# Fitting a nanobody to a cold-shock protein

How does a binder grip a surface made mostly of loops? This site, on a cold-shock protein from an unclassified Streptomyces, mixes greasy aromatic rings that favor burial with charged side chains and backbone groups that need polar partners.

Target: MAKQTGTVTSFDDKGSGYITPDDGGAQVFVHFSAVTATGFKTLEAGDRVSYDLHTGSKGPSAANVVKI

Starting nanobody: DVQLVESGGGLVQAGGSLRVSCAASGRTSSLKAMGWFRQAPGKEREFVAAIHLSIEDTYYADSVKGRFTISRDSAKNTVYLQMNSLKPEDTAVYYCAAALRVRYGGGDYESDWDYWGQGTQVTVSS

Here is the predicted structure of the unmutated complex.
């Protein structure tokens, strides 16, 4: 589990999307429930984020996602 | 265009409960969020609660967290604010708001909201 940065490449209106890591790794899944915000936990394509990388049975996912 | 009509306000004793409603009409399919603000006499209008209409994520002001619940009726274009454990400090005009867009961290400023209702008075007596 490592702190990383990346760019949101998609985020749909069901609250799911993907992050492209800055280090060139595989896309990382993000669900709105993993987003930290003082208001709505939604993201947009192009948003810059920091996150903790988790690797599970369905591949890499993000936790503690914050827009930077 | 969108019209918002609040209802359900009234007088209630401290410790009591009240449910206010907001009915949306017009071009409601473009709405992404609805929420509640309130304005006490002599104070600025302040955020209370909001709900994302698609994913139903909810967000509350710290002053009402644990006492108020925002919800929606998916069969109607209506959102509700259930207010429990009411305090005299909750006395205010409660305004419904609706938004065409939802952004990261948004929702707690008036500028985040595109449509506003006329308000419903809630009075909490001690």
């Amino acid at each position: 589990m490592a702190k990383q940065t990346g760019t949101v490449t998609s985020f749909d209106d069901k609250g799911s999307g993907y992050i492209t890591p800055d280090d060139g790794g595989a896309q990382v899944f993000v669900h709105f429930s993993a987003v930290t915000a003082t208001g709505f936990k939604t993201l947009e394509a192009g948003d810059r984020v920091s996150y903790d990388l988790h690797t599970g049975s369905k591949g890499p996912s993000a936790a503690n996602v914050v827009k930077i | 265009d969108v019209q918002l009509v609040e209802s359900g306000g009234g007088l209630v004793q401290a410790g009591g409960s009240l449910r206010v409603s907001c009915a949306a009409s017009g071009r409601t399919s473009s709405l992404k969020a609805m929420g509640w603000f309130r304005q006490a006499p002599g104070k600025e209008r302040e955020f209370v609660a909001a709900i994302h209409l698609s994913i139903e994520d909810t967000y509350y002001a710290d002053s009402v967290k644990g006492r108020f619940t925002i919800s929606r009726d998916s069969a109607k274009n209506t959102v509700y604010l259930q207010m429990n454990s009411l305090k005299p400090e909750d006395t205010a005009v409660y305004y419904c708001a609706a938004a065409l867009r939802v952004r990261y961290g948004g929702g707690d400023y008036e500028s985040d909201w595109d449509y506003w209702g006329q308000g419903t008075q809630v009075t909490v007596s001690s």

Every structure and outcome here comes from prediction, so each is a plausible guess rather than a measurement. Numbering runs sequentially along each chain, not by an antibody scheme. Each trial edits the parent, the best nanobody so far, mainly in its binding loops, CDR1 to CDR3.

## Trial 1

Problem: What follows from Ser54Lys and Asp57Ser in CDR2, with Tyr104Ile in CDR3?

Solution: The predicted effect is negative. In the parent, Ser54 hydrogen-bonds to the backbone of target Asp13, and Asp57 rests against target Phe32. Tyr104 lies across target Val35, Thr36, Ala37 and Lys67, hydrogen-bonding to Thr36's backbone. Isoleucine lacks its ring and hydroxyl, a plausible loss, but the variant has no reliable binding pose to inspect.

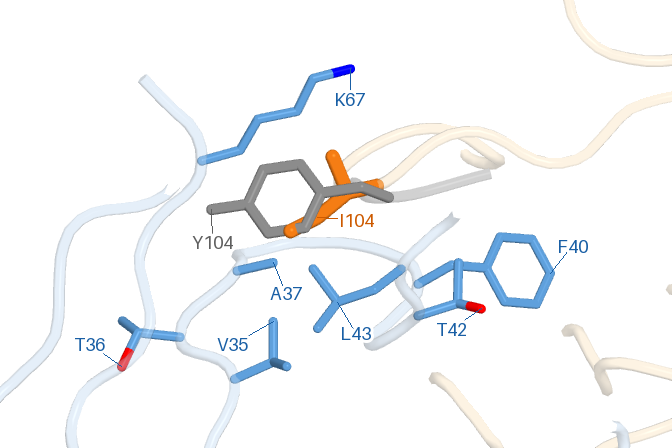
Tyr104Ile near target Val35, Thr36, Ala37 and Lys67, with old side chains gray, new ones orange and target residues blue. Each close-up shows one of several predicted models, with close polar atoms joined by dashes; the text follows the consensus of the predictions, so the two can differ.

## Trial 2

Problem: How do Val102Ile and Arg103Thr fare in CDR3?

Solution: They are expected to reduce affinity sharply. Val102 sits against target Phe40 and Thr42, which Arg103 only grazes. Adjacent branched side chains might reshape the loop, but the model cannot place the variant, and neither edit is isolated.

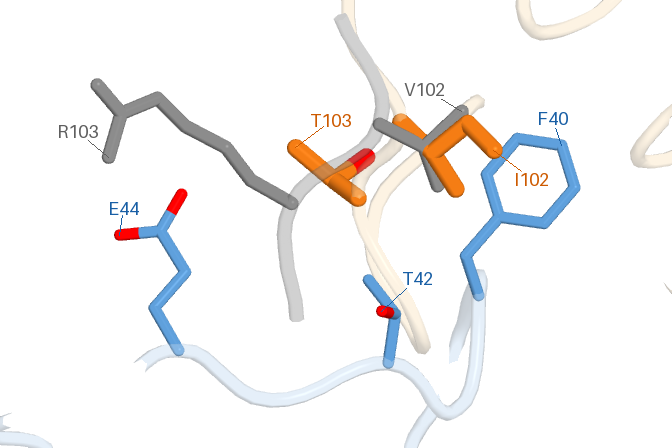
Val102Ile and Arg103Thr overlaid on the parent's pose, near target Phe40, Thr42 and Glu44.

## Trial 3

Problem: What about Asp57Glu, Arg103Lys and Trp113Tyr, each keeping its chemical class?

Solution: Together they are predicted to be harmless, without improving on the parent. The longer Glu57 keeps target Phe32, reaches Phe40 and Lys41, and hydrogen-bonds to Lys41's backbone. However, the smaller Tyr113 only brushes the target Phe40 that tryptophan pressed against, and Ser54 loses its hydrogen bond. Lys103 stays peripheral. Gains and losses may cancel.

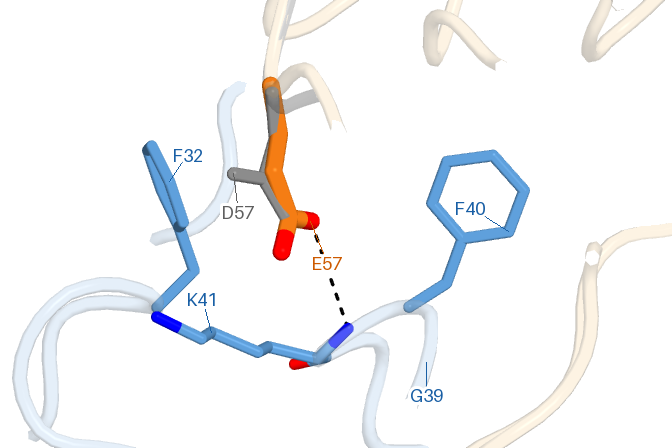
Asp57Glu beside target Phe32, Phe40 and Lys41.

## Trial 4

Problem: Do Ser54Arg in CDR2 and Ala99Ile in CDR3 change anything?

Solution: The predicted effect is neutral, so the parent stays. Arg54 leans on target Asp13 where serine made a backbone hydrogen bond, suggesting that bond is replaceable here. Position 99 has no lasting target contact before or after.

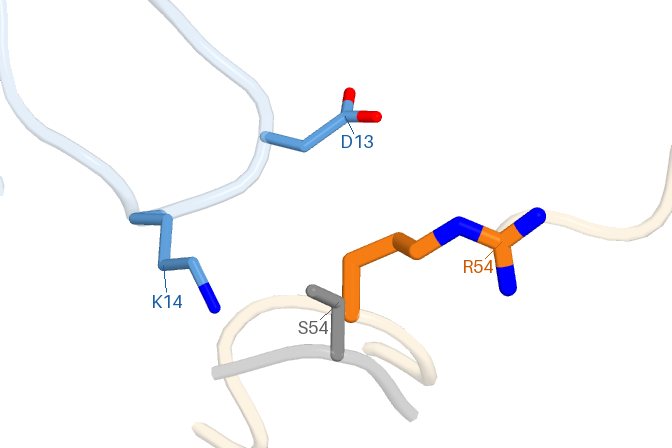
Ser54Arg beside target Asp13 and Lys14.

## Trial 5

Problem: Where do Ile51Lys in CDR2 and Trp113Thr in CDR3 lead?

Solution: They are predicted to be very harmful, leaving the pose uncertain. Ile51 hardly meets target Phe40, but this position usually faces a nanobody's core, where charge is costly. Threonine also removes the ring that Trp113 sets against Phe40. Either could matter.

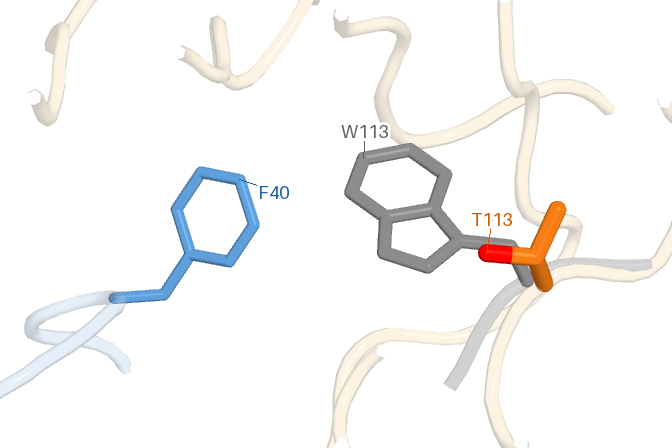
Trp113Thr overlaid on the parent's pose, near target Phe40.

## Trial 6

Problem: What happens with Ala33Gly in CDR1 and His52Asn in CDR2?

Solution: The pair is predicted to be helpful and enters the new parent. Both original residues touch target Phe40. Asn52 still does, Gly33 does not, and Ser54 loses its hydrogen bond. Smaller side chains may let the ring settle better, though the contacts alone do not explain the gain.

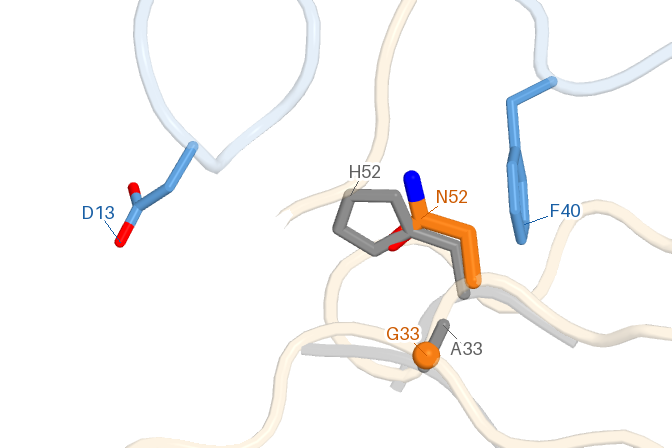
His52Asn and Ala33Gly near target Asp13 and Phe40.

## Trial 7

Problem: What does asparagine do in CDR2 and CDR3, through Ile55Asn and Gly106Asn?

Solution: The predicted effect is strongly negative, with no dependable pose. Ile55 offers a greasy surface to target Lys14 and Phe32, which a polar amide imitates poorly. Gly106 makes a backbone-to-backbone hydrogen bond with target Phe40, and a side chain might crowd that approach.

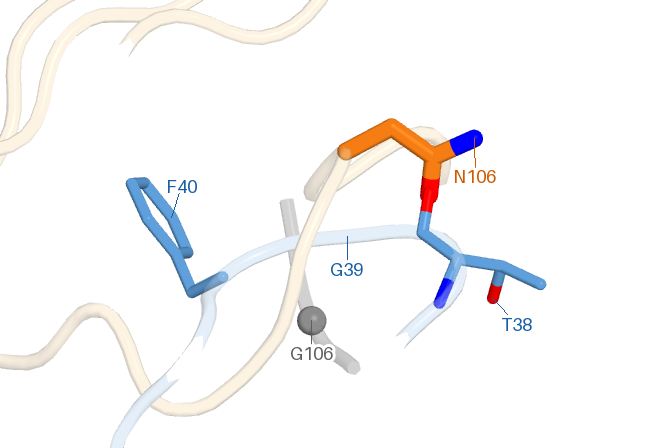
Gly106Asn overlaid on the parent's pose, near target Thr38, Gly39 and Phe40.

## Trial 8

Problem: How does the parent take Ile51Ser, Arg103Leu and Gly105Asp?

Solution: Expected affinity falls steeply, and no clear pose emerges. Ile51 and Arg103 only skim the target, whereas Gly105 bonds backbone to backbone with target Phe40. Aspartate may obstruct that pairing, though serine could also weaken the nanobody's core.

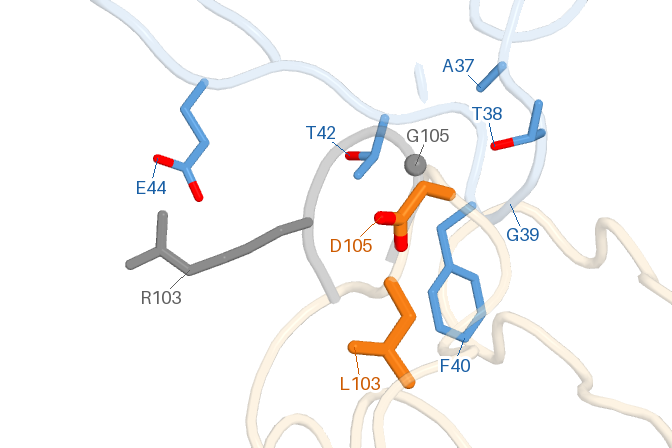
Gly105Asp and Arg103Leu overlaid on the parent's pose, near target Gly39, Phe40, Thr42 and Glu44.

## Trial 9

Problem: What is the effect of Ser54Asn with Tyr104Asp?

Solution: The combination is predicted to be very harmful. Ser54 now scarcely reaches target Asp13, but Tyr104 covers target Val35 to Ala37 and Lys67, hydrogen-bonding to the Thr36 and Lys67 backbones. Short, charged aspartate probably cannot fill that space, although no reliable pose confirms this.

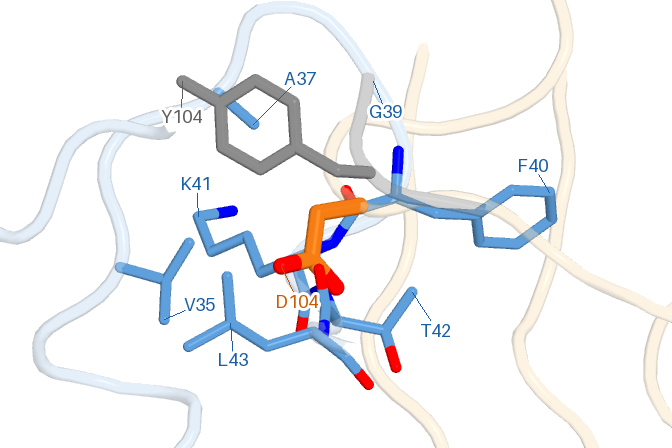
Tyr104Asp overlaid on the parent's pose, near target Val35, Ala37 and Thr42.

## Trial 10

Problem: And Ser54Tyr with Val102Thr?

Solution: These are expected to reduce affinity greatly, and the pose becomes doubtful. Threonine matches valine's shape but puts a hydroxyl where hydrocarbon meets target Phe40. Tyrosine adds a rigid ring near target Asp13. The two effects cannot be separated.

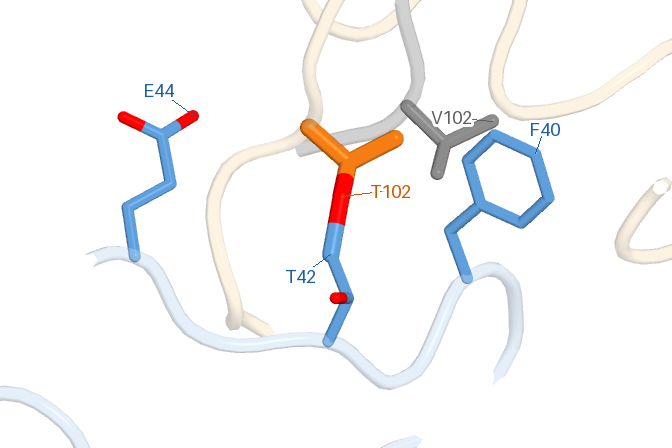
Val102Thr beside target Phe40, Thr42 and Glu44.

## Trial 11

Problem: What do two CDR3 tyrosines, Arg101Tyr and Trp113Tyr, bring?

Solution: Their predicted effect is strongly negative, without a settled pose. Arg101 forms a salt bridge with target Glu44, which neutral tyrosine cannot make. Trp113 contacts target Phe40, but Tyr113 is tolerated in trial 3, so the lost charge is the likelier cause.

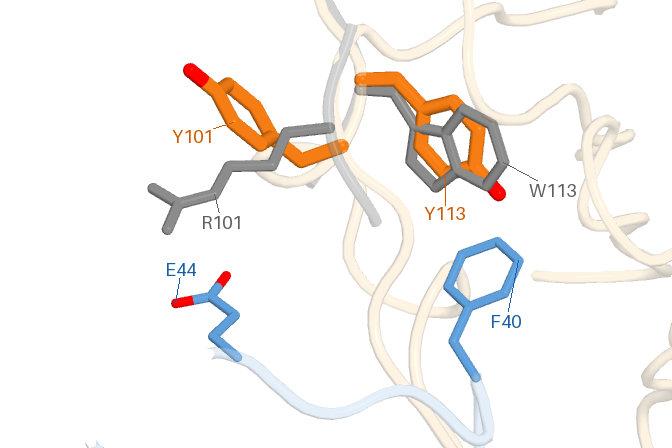
Arg101Tyr and Trp113Tyr overlaid on the parent's pose, near target Phe40 and Glu44.

## Trial 12

Problem: How do Ile55Leu and Tyr59Lys in CDR2 combine with Gly107Asp in CDR3?

Solution: They are predicted to be very harmful. Leucine moves the branch point of the side chain facing target Lys14 and Phe32. Lysine replaces a ring that lies on target Thr38 and Gly39 and hydrogen-bonds to Thr38's backbone. Aspartate adds charge near target Phe40. With no trustworthy pose, the cause stays open.

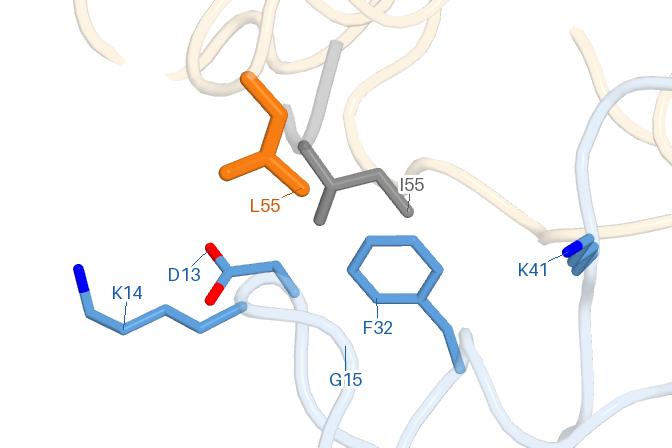
Ile55Leu beside target Lys14, Gly15 and Phe32.

## Trial 13

Problem: What comes of Asn52His and Ser54Arg in CDR2?

Solution: Predicted affinity drops sharply, and the model cannot settle on a pose. Histidine returns beside target Phe40, and arginine near target Asp13. The two coexist harmlessly in trial 4, but with Ala33 and Ile99 in the binder, so their effect appears to depend on context.

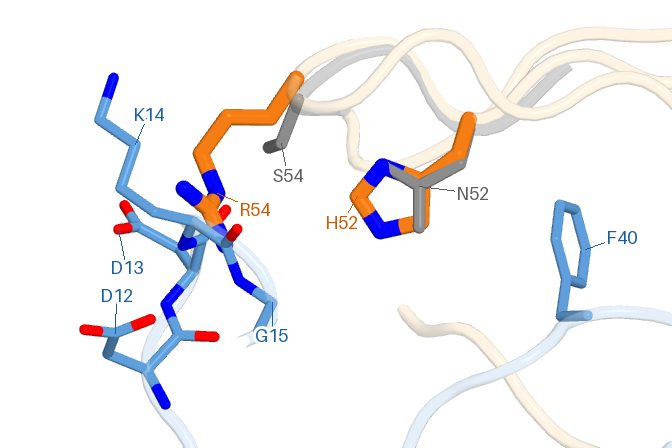
Asn52His and Ser54Arg overlaid on the parent's pose, near target Asp13, Lys14 and Phe40.

## Trial 14

Problem: What results from Ile55Leu, Tyr59Phe and Arg101Phe?

Solution: The predicted effect is strongly negative, with the pose unresolved. The phenylalanines remove Tyr59's hydroxyl, its likely link to target Thr38's backbone, and Arg101's charge opposite target Glu44. Leucine reshapes the contact with target Phe32. Added greasiness seemingly does not compensate.

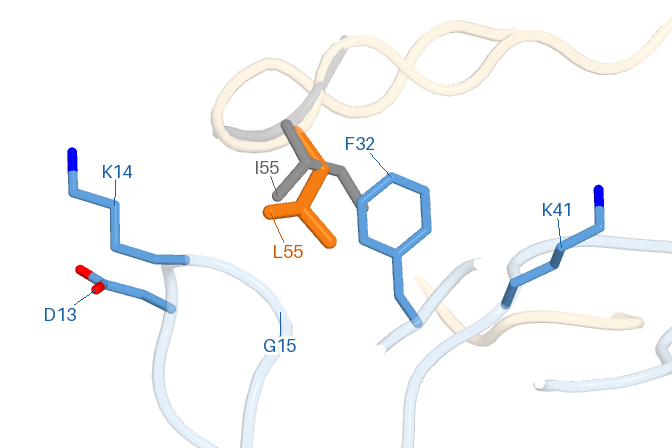
Ile55Leu overlaid on the parent's pose, near target Lys14, Gly15 and Phe32.

## Trial 15

Problem: How do two valines, Ile55Val and Arg101Val, compare with the parent?

Solution: They are expected to reduce affinity greatly, and no convincing pose remains. Val55 has less reach toward target Lys14 and Phe32, and Val101 cannot pair with target Glu44. Both positions look sensitive, though neither is edited alone.

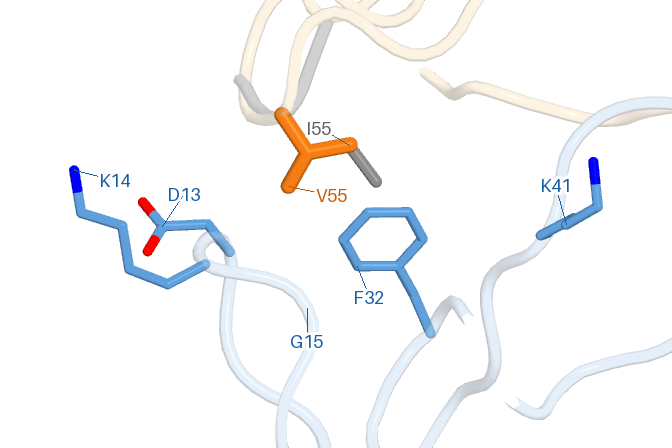
Ile55Val overlaid on the parent's pose, near target Lys14, Gly15 and Phe32.

## Trial 16

Problem: What happens when Val102Ile accompanies Trp113Tyr?

Solution: The pair is expected to enhance affinity and is carried forward. In this parent, Val102 rests only on target Phe40; the larger isoleucine also reaches target Thr42, while Tyr113 eases away from Phe40. Packing may be better distributed. Both edits appear in earlier setbacks, which suggests that their companions, or the background, matter.

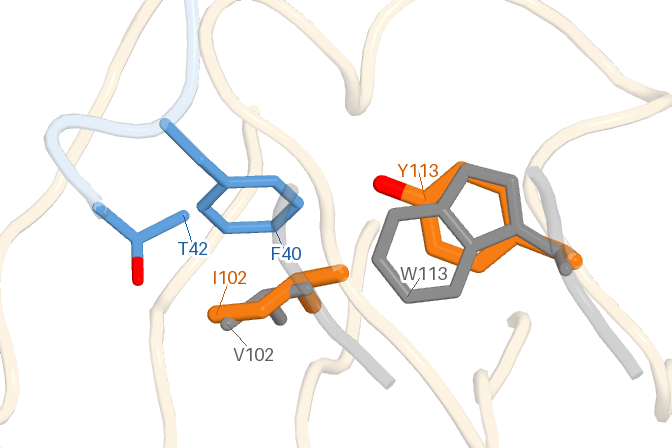
Val102Ile and Trp113Tyr near target Phe40 and Thr42.

## Trial 17

Problem: What do Thr58Ala in CDR2, and Asp108Arg and Tyr109Ser in CDR3, do?

Solution: They are predicted to be helpful and are kept. None of the old residues steadily touches the target, nor do Ala58 and Ser109. Long Arg108, however, lies against target Thr38 and hydrogen-bonds to its backbone, while Tyr59 gives up its own bond there and gains target Phe40. Arginine's reach plausibly contributes, but it is not tested alone.

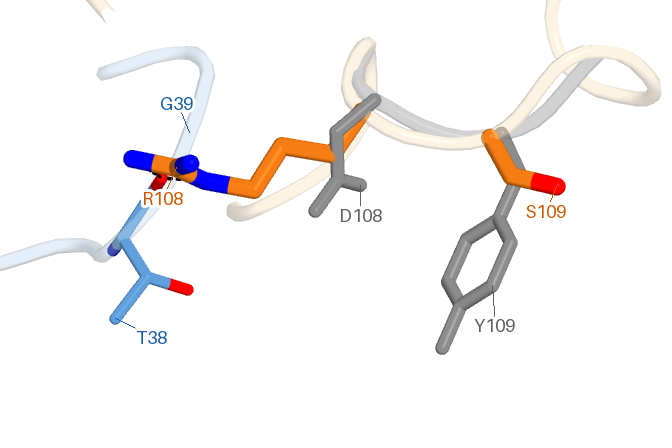
Asp108Arg and Tyr109Ser near target Thr38 and Gly39.

## What the target wants

The best design carries Ala33Gly, His52Asn, Thr58Ala, Val102Ile, Asp108Arg, Tyr109Ser and Trp113Tyr. It is predicted to bind far better than the start, with a confidently modelled interface.

Final nanobody: DVQLVESGGGLVQAGGSLRVSCAASGRTSSLKGMGWFRQAPGKEREFVAAINLSIEDAYYADSVKGRFTISRDSAKNTVYLQMNSLKPEDTAVYYCAAALRIRYGGGRSESDYDYWGQGTQVTVSS

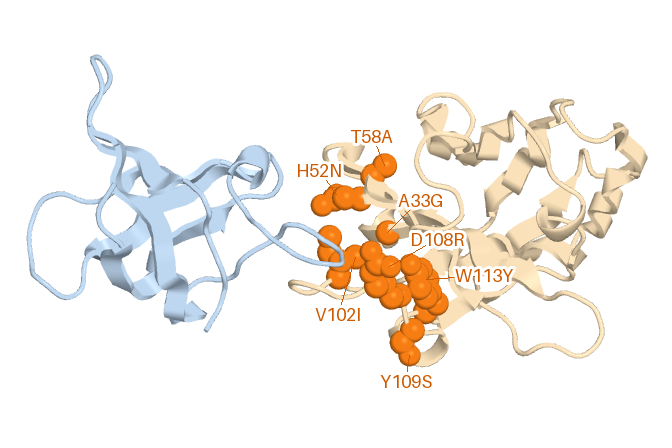
The final complex, with the target pale blue, the binder pale orange and side chains that differ from the start as orange spheres.

The predictions favor enclosing target Phe40, with compact binder residues Ala50 and Asn52, aromatic Tyr59 and greasy Ile102 around it, and Gly105 and Gly106 bonding to its backbone. They favor the binder's broad Tyr104 across target Val35 to Ala37 and Lys67, and its Ile55 and Asp57 against target Phe32. Binder Ser54 and Arg108 supply hydrogen bonds to the backbones of target Asp13 and Thr38.

The predictions disfavor variants that add side chains at binder positions 105 or 106, put polar residues at 51 or 102, or replace Ile55, Tyr59 or Tyr104. The same goes for removing the charge of Arg101, although its salt bridge to target Glu44 is not among the final contacts. Since edits always come in groups, each preference remains an inference.